# Nanobody mutations against a bacterial amidohydrolase-related protein

The target is an amidohydrolase-related domain-containing protein from bacteria.

Target sequence: MRYFDINAWLGEWPFRSLRDNTPDALIARLERAGIGSAAVSQIEGMFHRHPQPANEKLAVAVAPHPDKLVPIATINPRFPKWEVDLTRCQEDLGMRGVRLFPQYHDYPVDGPEGRRVIGACRERGLPVFIPHRVEDVRQRNWMDPGRVVDLNQVANVISSEPEATVVIPNARSLASTPLLNRREIRDQSWYFDLSLAEVHYVLHQSVDRMTDLAEFIEQGGEQHLLFGTHAPFSYPSAARVKSAVLPVNAETLEDICYNRAAQILGL

Starting nanobody, numbered sequentially along the chain: DVQLVESGGGLVQPGGSLRLSCAASESISKNRLIAWYRQGPGEQRELVAVILNEELIDYADSVKGRFTISRDNAKNMVYLLMSNLRPEDTAVYYCNRGAGSPWGQGTQVTVSS

This is the structural model for those sequences.
């Protein structure tokens, strides 16, 4: 089984130290968990009004590992001339997708700014990453301004851009998500990753089965799943454990763990 | 997609020099990240040099001071000038656009007396 991590990070988190946040260290950590490659974003971009210097740093940082690390740009649609930055990210920096931080860059994802950047990504064939959250609530620092991104707003923007590909890392309670129960978007190209799903099953061993993911899959949600770890915020082995017990056939598991991500990123 | 073609390899004695060329099959941005890599016998492929633009250039420690990456935007070419070559520089050399881009055939450099 090949594994592609759709949701990994490089750089410094200002609210706590992260281990294995450099390219070599992250790769070594992922490889110890049997994960051969990852999509990565530069953390610092979410804390800058002009994230392009962070994108340039990312492009250079992944250069030693072109077969293992796939860079995902940070774009702030509130920064003037963000379209020039987007074009440079795709054409010059080799970015294979765009990650948005509506909560850190202070805009509603389904407002004019969010809709414009998502439309621009769709036109360019770039997937858009809209993390539901960054830090887990149990570790979130009181000074961290990031709140969850409202999944109803994400559903609104997906509805308005039916040909866009949207990845939504770090969601929980997938079985009750507004995305599955909105019929007009149910079959569109939106995806959740495994990173923060079923945390209690992995951490406490007192939960003997994954009920949320099982129910999500039973509702027909398996086509909307991707493998992801949230490394280095989280341990990659947690996602490997979840993937090993997913109630899906082998072909679907290969899609969740590798093939779907490769198709989304144009690999 | 844009293909990159490596050339300029060959057999050279220790202390010698070679200039490798990376030609793009069609016009690419003058600011496009291009990197040189090498893979020696039985070794993993490793980064040698990277150029984002003329102000952002970096080298592997093993070649710093001996190799120079440069770009000629008028000719749509990226070069690797290799000086003071050593037997351990023997490898197939590749240029690549990074981020999962396909690899070319490479160009063989052999440093032997």
């Amino acid at each position: 089984m090949r594994y592609f991590d759709i949701n990994a990070w490089l750089g410094e988190w200002p609210f706590r130290s992260l281990r294995d946040n450099t390219p070599d260290a992250l790769i070594a950590r992922l490889e110890r968990a049997g994960i051969g490659s990852a999509a990565v974003s530069q953390i610092e971009g979410m804390f800058h009004r002009h994230p392009q210097p962070a994108n340039e740093k990312l492009a250079v940082a992944v250069a030693p590992h072109p077969d293992k690390l796939v860079p995902i740009a940070t774009i702030n649609p509130r920064f003037p001339k963000w379209e020039v930055d987007l074009t440079r990210c795709q054409e010059d920096l080799g970015m294979r997708g765009v990650r948005l931080f509506p909560q850190y860059h202070d805009y509603p994802v389904d407002g004019p700014e969010g809709r414009r950047v998502i439309g621009a990504c769709r036109e360019r064939g770039l997937p858009v990453f809209i993390p539901h959250r960054v830090e887990d609530v149990r570790q979130r620092n009181w000074m961290d301004p990031g709140r969850v991104v409202d999944l109803n707003q994400v559903a609104n923007v997906i509805s308005s851009e039916p040909e866009a590909t949207v990845v939504i890392p770090n969601a929980r309670s997938l079985a009750s998500t507004p995305l599955l129960n909105r019929r007009e978007i149910r079959d569109q190209s939106w995806y959740f990753d495994l990173s923060l799903a079923e945390v209690h099953y992995v951490l406490h061993q007192s939960v003997d089965r994954m009920t949320d993911l099982a129910e999500f899959i039973e509702q027909g949600g398996e086509q909307h799943l991707l493998f992801g770890t949230h490394a280095p915020f989280s341990y990659p082995s947690a996602a490997r454990v979840k993937s090993a017990v997913l109630p899906v056939n082998a072909e679907t598991l290969e899609d969740i763990c590798y093939n779907r991500a490769a198709q989304i990123l144009g690999l | 997609d844009v293909q990159l073609v490596e050339s300029g390899g060959g057999l050279v004695q220790p202390g010698g020099s070679l200039r490798l060329s990376c030609a793009a099959s069609e016009s690419i941005s003058k600011n496009r990240l291009i990197a040189w890599y090498r893979q020696g016998p039985g070794e993993q492929r490793e980064l040698v040099a990277v150029i984002l633009n003329e102000e952002l250039i970096d080298y592997a420690d093993s070649v710093k001071g001996r190799f120079t990456i440069s770009r000629d935007n008028a000719k749509n070419m990226v070069y690797l000038l290799m000086s003071n070559l050593r037997p351990e520089d023997t490898a197939v050399y590749y240029c690549n656009r990074g981020a999962g881009s396909p690899w070319g055939q490479g160009t063989q450099v052999t440093v032997s007396s």

All structures and binding outcomes here are computed predictions, and none comes from an assay.

## CDR1 and CDR3 against the target's helices and strands

Is L33→M predicted to make the nanobody stick better? In CDR1, L33 rests against target A59 and forms a backbone hydrogen bond with target D92.

Yes, predicted binding improves, and this mutant becomes the current lead. M33 keeps the backbone bond but gains no clear contact in this model, so the contacts leave the improvement unexplained.

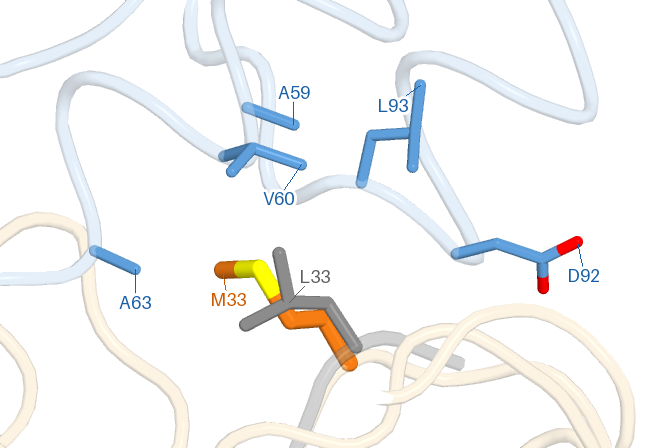
L33→M near target A59, D92 and L93, with the old side chain in gray, the new one in orange and target residues in blue. In every panel, a dashed line is a polar contact in that particular model; a bond that most other predictions lack is treated as absent in the text.

Does G100→M strengthen the modelled hold on the target? G100, in CDR3, has only a backbone hydrogen bond with target P66.

Yes, computed binding strengthens, and M100 is carried forward. The backbone bond stays, while the new side chain nestles against target S37, D67, V70 and L267. A flexible, nonpolar methionine probably fills a hollow that glycine leaves empty.

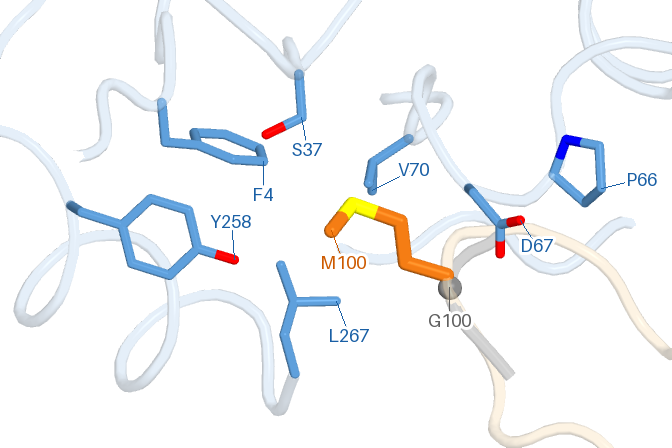
G100→M among target S37, P66, D67, V70 and L267.

Would you agree that A99→M gives a better predicted binder than the current lead? This CDR3 alanine touches target P71 and R96, and its backbone hydrogen-bonds to the latter.

The prediction disagrees: it binds far worse, so A99 stays. M99 reaches target V62, P71 and G94 and keeps the backbone bond, but stops packing against target R96. Binder M100 also loses target S37. The site seems too cramped for a long side chain.

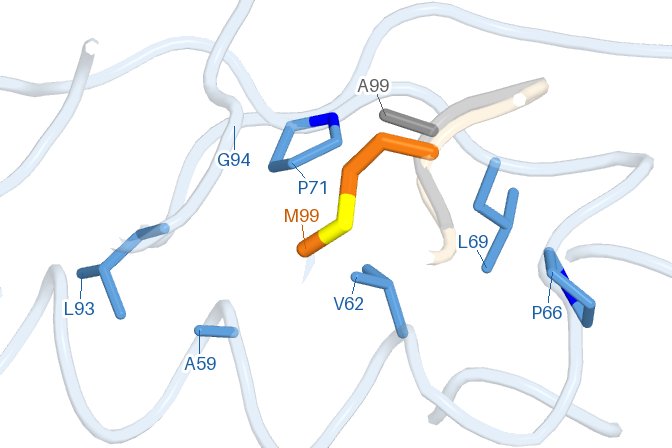
A99→M beside target V62, P71 and G94.

Do S29→T and G98→Q together help the nanobody stick in the model? S29, in CDR1, hydrogen-bonds to target D92, while G98, in CDR3, only grazes target P66 and R96.

No, predicted binding becomes far worse, and both are dropped. T29 keeps the hydrogen bond and Q98 meets target G94, but binder A99 and M100 lose packing contacts. Glutamine may crowd CDR3, although neither mutation is tested alone.

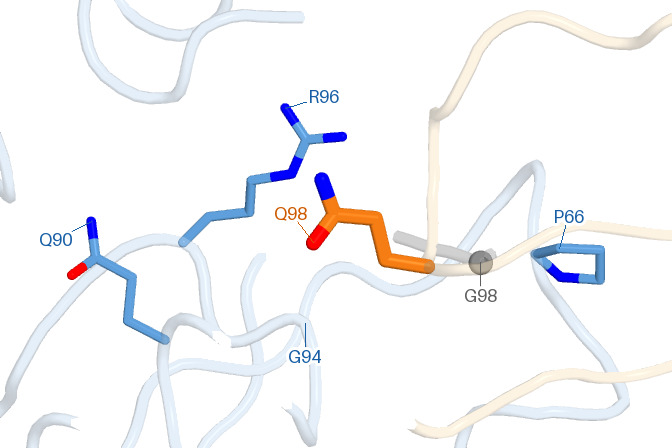
G98→Q near target P66, G94 and R96.

## CDR2 and CDR1 around target R88 and D92

Does L52→V tighten the predicted grip? In the current lead, this CDR2 leucine just brushes target E56, V60, R88 and L93.

No, computed binding stays roughly where it was, and the lead keeps L52. V52 makes a backbone hydrogen bond to target R88, and binder M33 now touches target L93. With so little contact to begin with, shortening the side chain probably costs little.

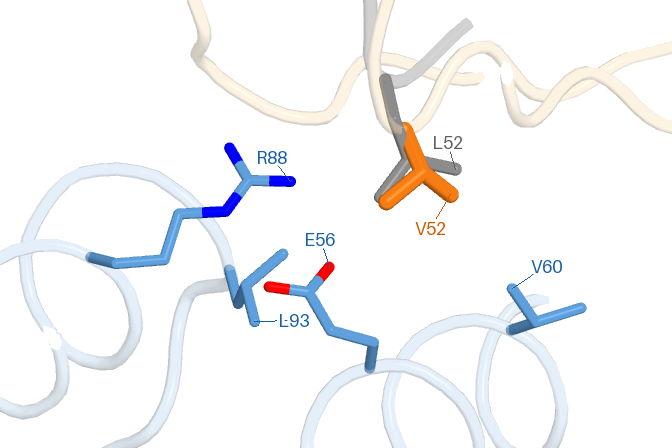
L52→V near target E56, V60, R88 and L93.

Should a mutant with S29→D and G98→P be expected to outbind the current lead? Again, S29 hydrogen-bonds to target D92, and G98 lies loosely by target P66 and R96.

It should not: predicted binding is far worse, and the pair is discarded. Neither new residue holds a steady contact, and the nanobody shifts. Binder R32 gains a salt bridge with target D92, but binder M33 loses its backbone bond there, and framework Y37 lets go of target A63 and P66. Aspartate may repel target D92, proline may distort CDR3, or both.

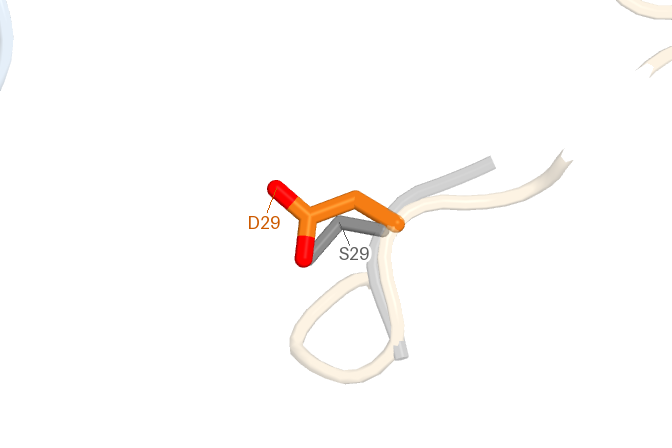
S29→D, with the old binder laid onto the new pose and no target residue close enough to draw.

Is the nanobody predicted to stick better with S29→A and M33→R? S29 supplies its hydrogen bond to target D92, while M33 sits against target A59 and bonds to the backbone of target D92.

No, modelled binding worsens, so the lead is unchanged. A29 touches target E91 but cannot form the side-chain hydrogen bond. R33 keeps its backbone bond and trades target A59 for A63, hydrogen-bonding to that residue's backbone. Either the lost serine bond or a charge on a nonpolar patch could be responsible.

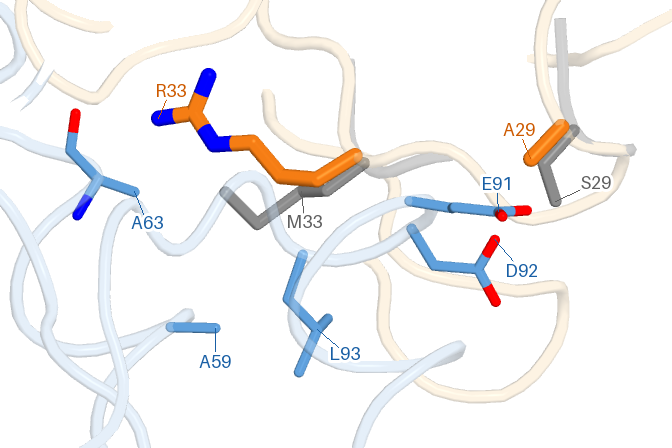
M33→R and S29→A near target A59, A63, E91 and D92.

Does S29→N, on its own, strengthen the computed hold? It replaces the hydroxyl that bonds to target D92 with an amide.

No, predicted binding is about the same, and S29 remains. N29 makes the hydrogen bond too, and a few packing contacts appear elsewhere, including binder M100 with target F4. Asparagine apparently does the same job as serine.

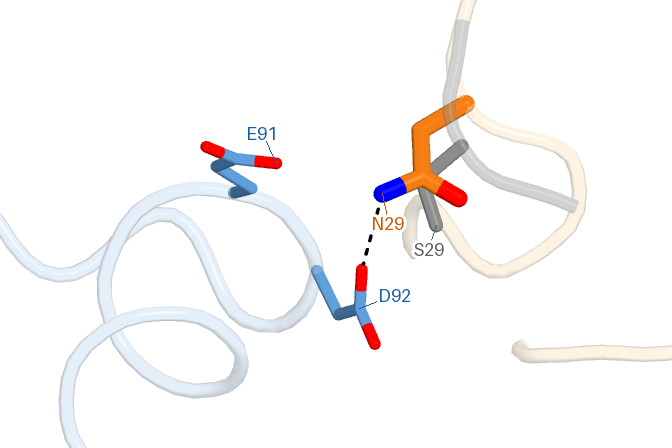
S29→N beside target E91 and D92.

## CDR3 around target P66 and R96

Would you agree that A99→S makes a better binder in the model? A99 lies against target P71 and R96, with a backbone hydrogen bond to the latter.

The model finds the two about equal, so alanine is kept. S99 preserves both interactions with target R96, gives up target P71 and hydrogen-bonds to the backbone of target G94. Serine seems small enough to fit, with the new bond perhaps offsetting the lost packing.

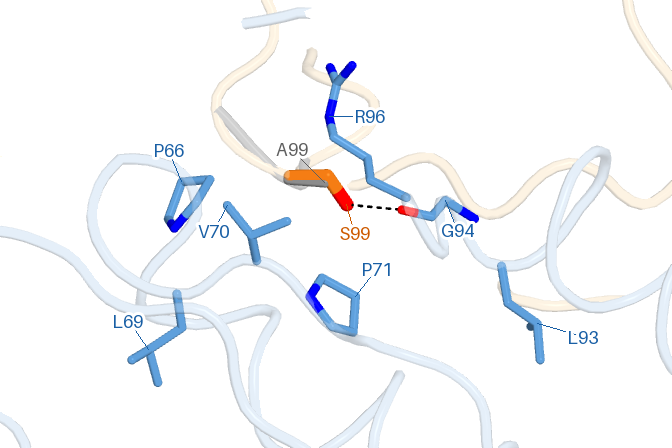
A99→S among target P71, G94 and R96.

Is A99→L predicted to help the nanobody stick? It puts a branched, nonpolar side chain where alanine meets target P71 and R96.

No, predicted binding is far worse, and the mutation is dropped. The model cannot place this mutant reliably, so its contacts are unknown. Taken with methionine and serine, the result suggests that size limits position 99.

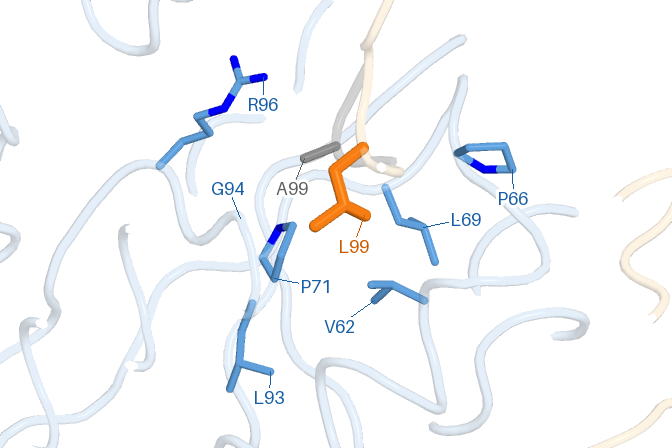
A99→L near target P71, G94 and R96.

Does N96→T firm up the modelled hold? The binder's N96, at the base of CDR3, makes only glancing contact with target P66.

No, computed binding gets far weaker, and N96 stays. T96 has no stable target contact, and packing is lost between binder A99 and target R96, and between binder M100 and target S37. Asparagine may support the shape of CDR3 in a way that branched threonine cannot.

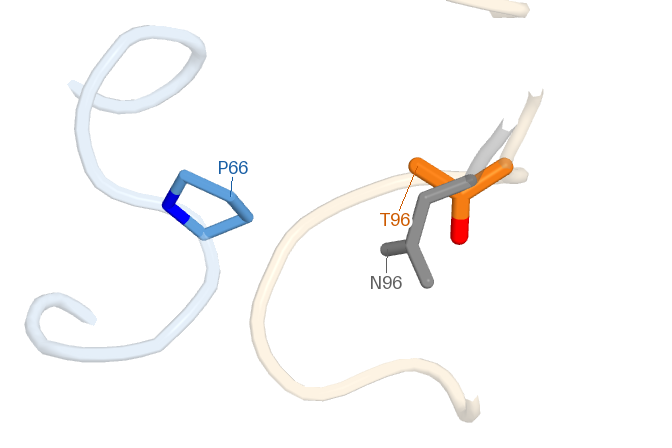
N96→T near target P66.

Should N31→Q with A99→L be expected to outbind the current lead? In CDR1, the backbone of N31 hydrogen-bonds to target R88, while A99 sits against target P71 and R96.

It should not: the prediction is far worse, and neither is kept. Again, no trustworthy arrangement of the complex emerges. A99→L does similar damage alone, so this mutant says little about Q31.

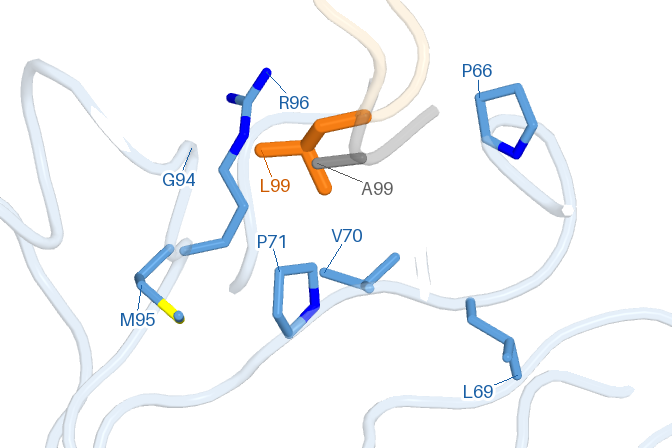
A99→L near target P66, P71 and R96.

## The loops facing target V60, E91 and R96

Do L52→V and D58→K together improve predicted sticking? Both lie in CDR2, where L52 skims target E56, V60, R88 and L93, and D58 has no lasting target contact.

Yes, modelled binding improves, and this mutant becomes the current lead. V52 still touches only lightly, K58 lies against target V60, and binder M33 gains target L93. Since L52→V alone changes little, lysine is the likelier cause, though it is never tested without valine. Its long chain offers packing, and its positive charge may suit the area near target E56, although no salt bridge appears.

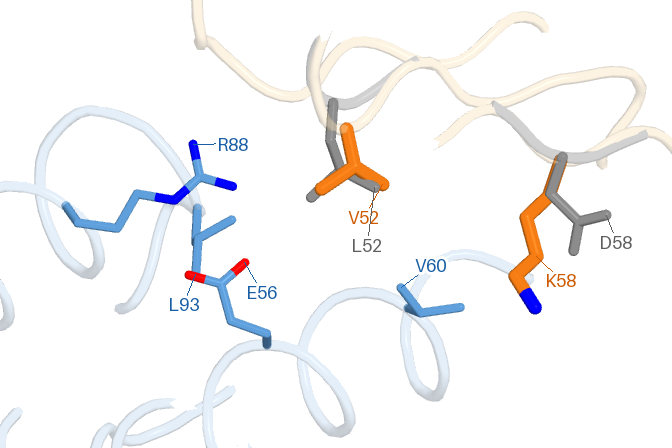
L52→V and D58→K near target E56, V60, R88 and L93.

Does R32→P strengthen the computed grip? R32, in CDR1, leans on target E91 and D92 and hydrogen-bonds to the backbone of the former.

No, predicted binding stays about level, and R32 is retained. P32 hardly reaches target D92, but binder S29 picks up the bond to the target E91 backbone and touches both acidic residues. That takeover may explain why the arginine is dispensable.

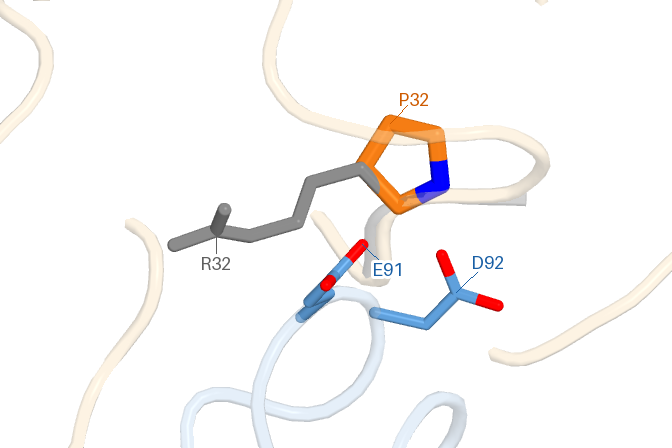
R32→P beside target E91 and D92.

Would you agree that S101→L gives a better predicted binder than the current lead? S101, in CDR3, hydrogen-bonds to target R96.

The prediction disagrees: it binds worse, so S101 stays. L101 merely rests against target R96, while binder R97 gains a hydrogen bond to the backbone of target E91. A hydroxyl probably suits the target's charged arginine better than a nonpolar side chain does.

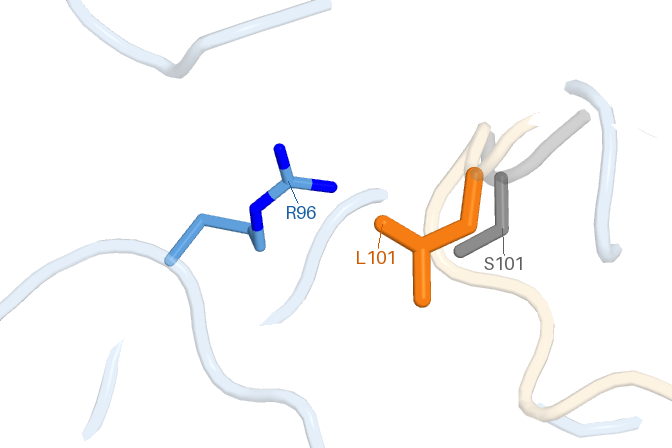
S101→L beside target R96.

## What this target wants from a binder

The best design overall carries L33→M, L52→V, D58→K and G100→M. It is predicted to bind far better than the starting nanobody, with a confidently modelled interface.

Final sequence: DVQLVESGGGLVQPGGSLRLSCAASESISKNRMIAWYRQGPGEQRELVAVIVNEELIKYADSVKGRFTISRDNAKNMVYLLMSNLRPEDTAVYYCNRGAMSPWGQGTQVTVSS

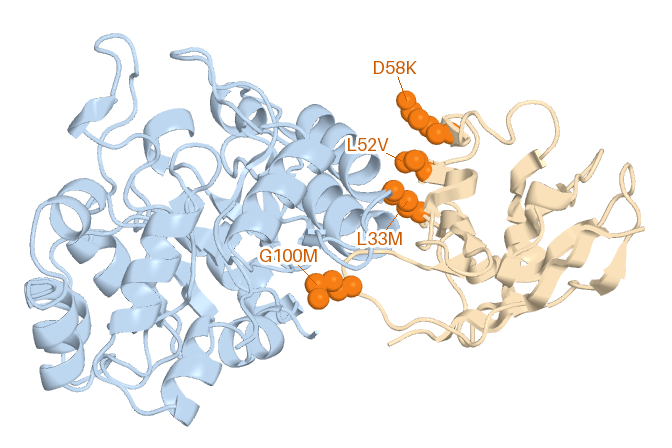
The final complex, with the target in pale blue, the binder in pale orange and side chains that differ from the start as orange spheres.

In CDR3, the predictions favor methionine at 100, filling the hollow lined by target F4, S37, D67, V70 and L267. Beside it, they favor a small residue at 99, alanine or serine, and a hydrogen-bonding serine at 101 facing target R96.

In CDR1, they favor methionine at 33, against target A59, A63 and L93, with its backbone bonded to target D92. Serine or asparagine at 29 supplies another bond to that aspartate, while position 32 tolerates even proline. In CDR2, they favor lysine at 58 against target V60, paired with valine at 52.

The framework also carries the interface, though these residues are never mutated. Binder Y37 and L47 cover target A63, P64 and P66, while binder R45 and W103 form a salt bridge and a hydrogen bond, respectively, with target D67.

The predictions argue against bulk at 99, threonine at 96 and leucine at 101. Replacing G98, or placing arginine at 33, also looks risky, although those mutations appear only alongside changes at 29.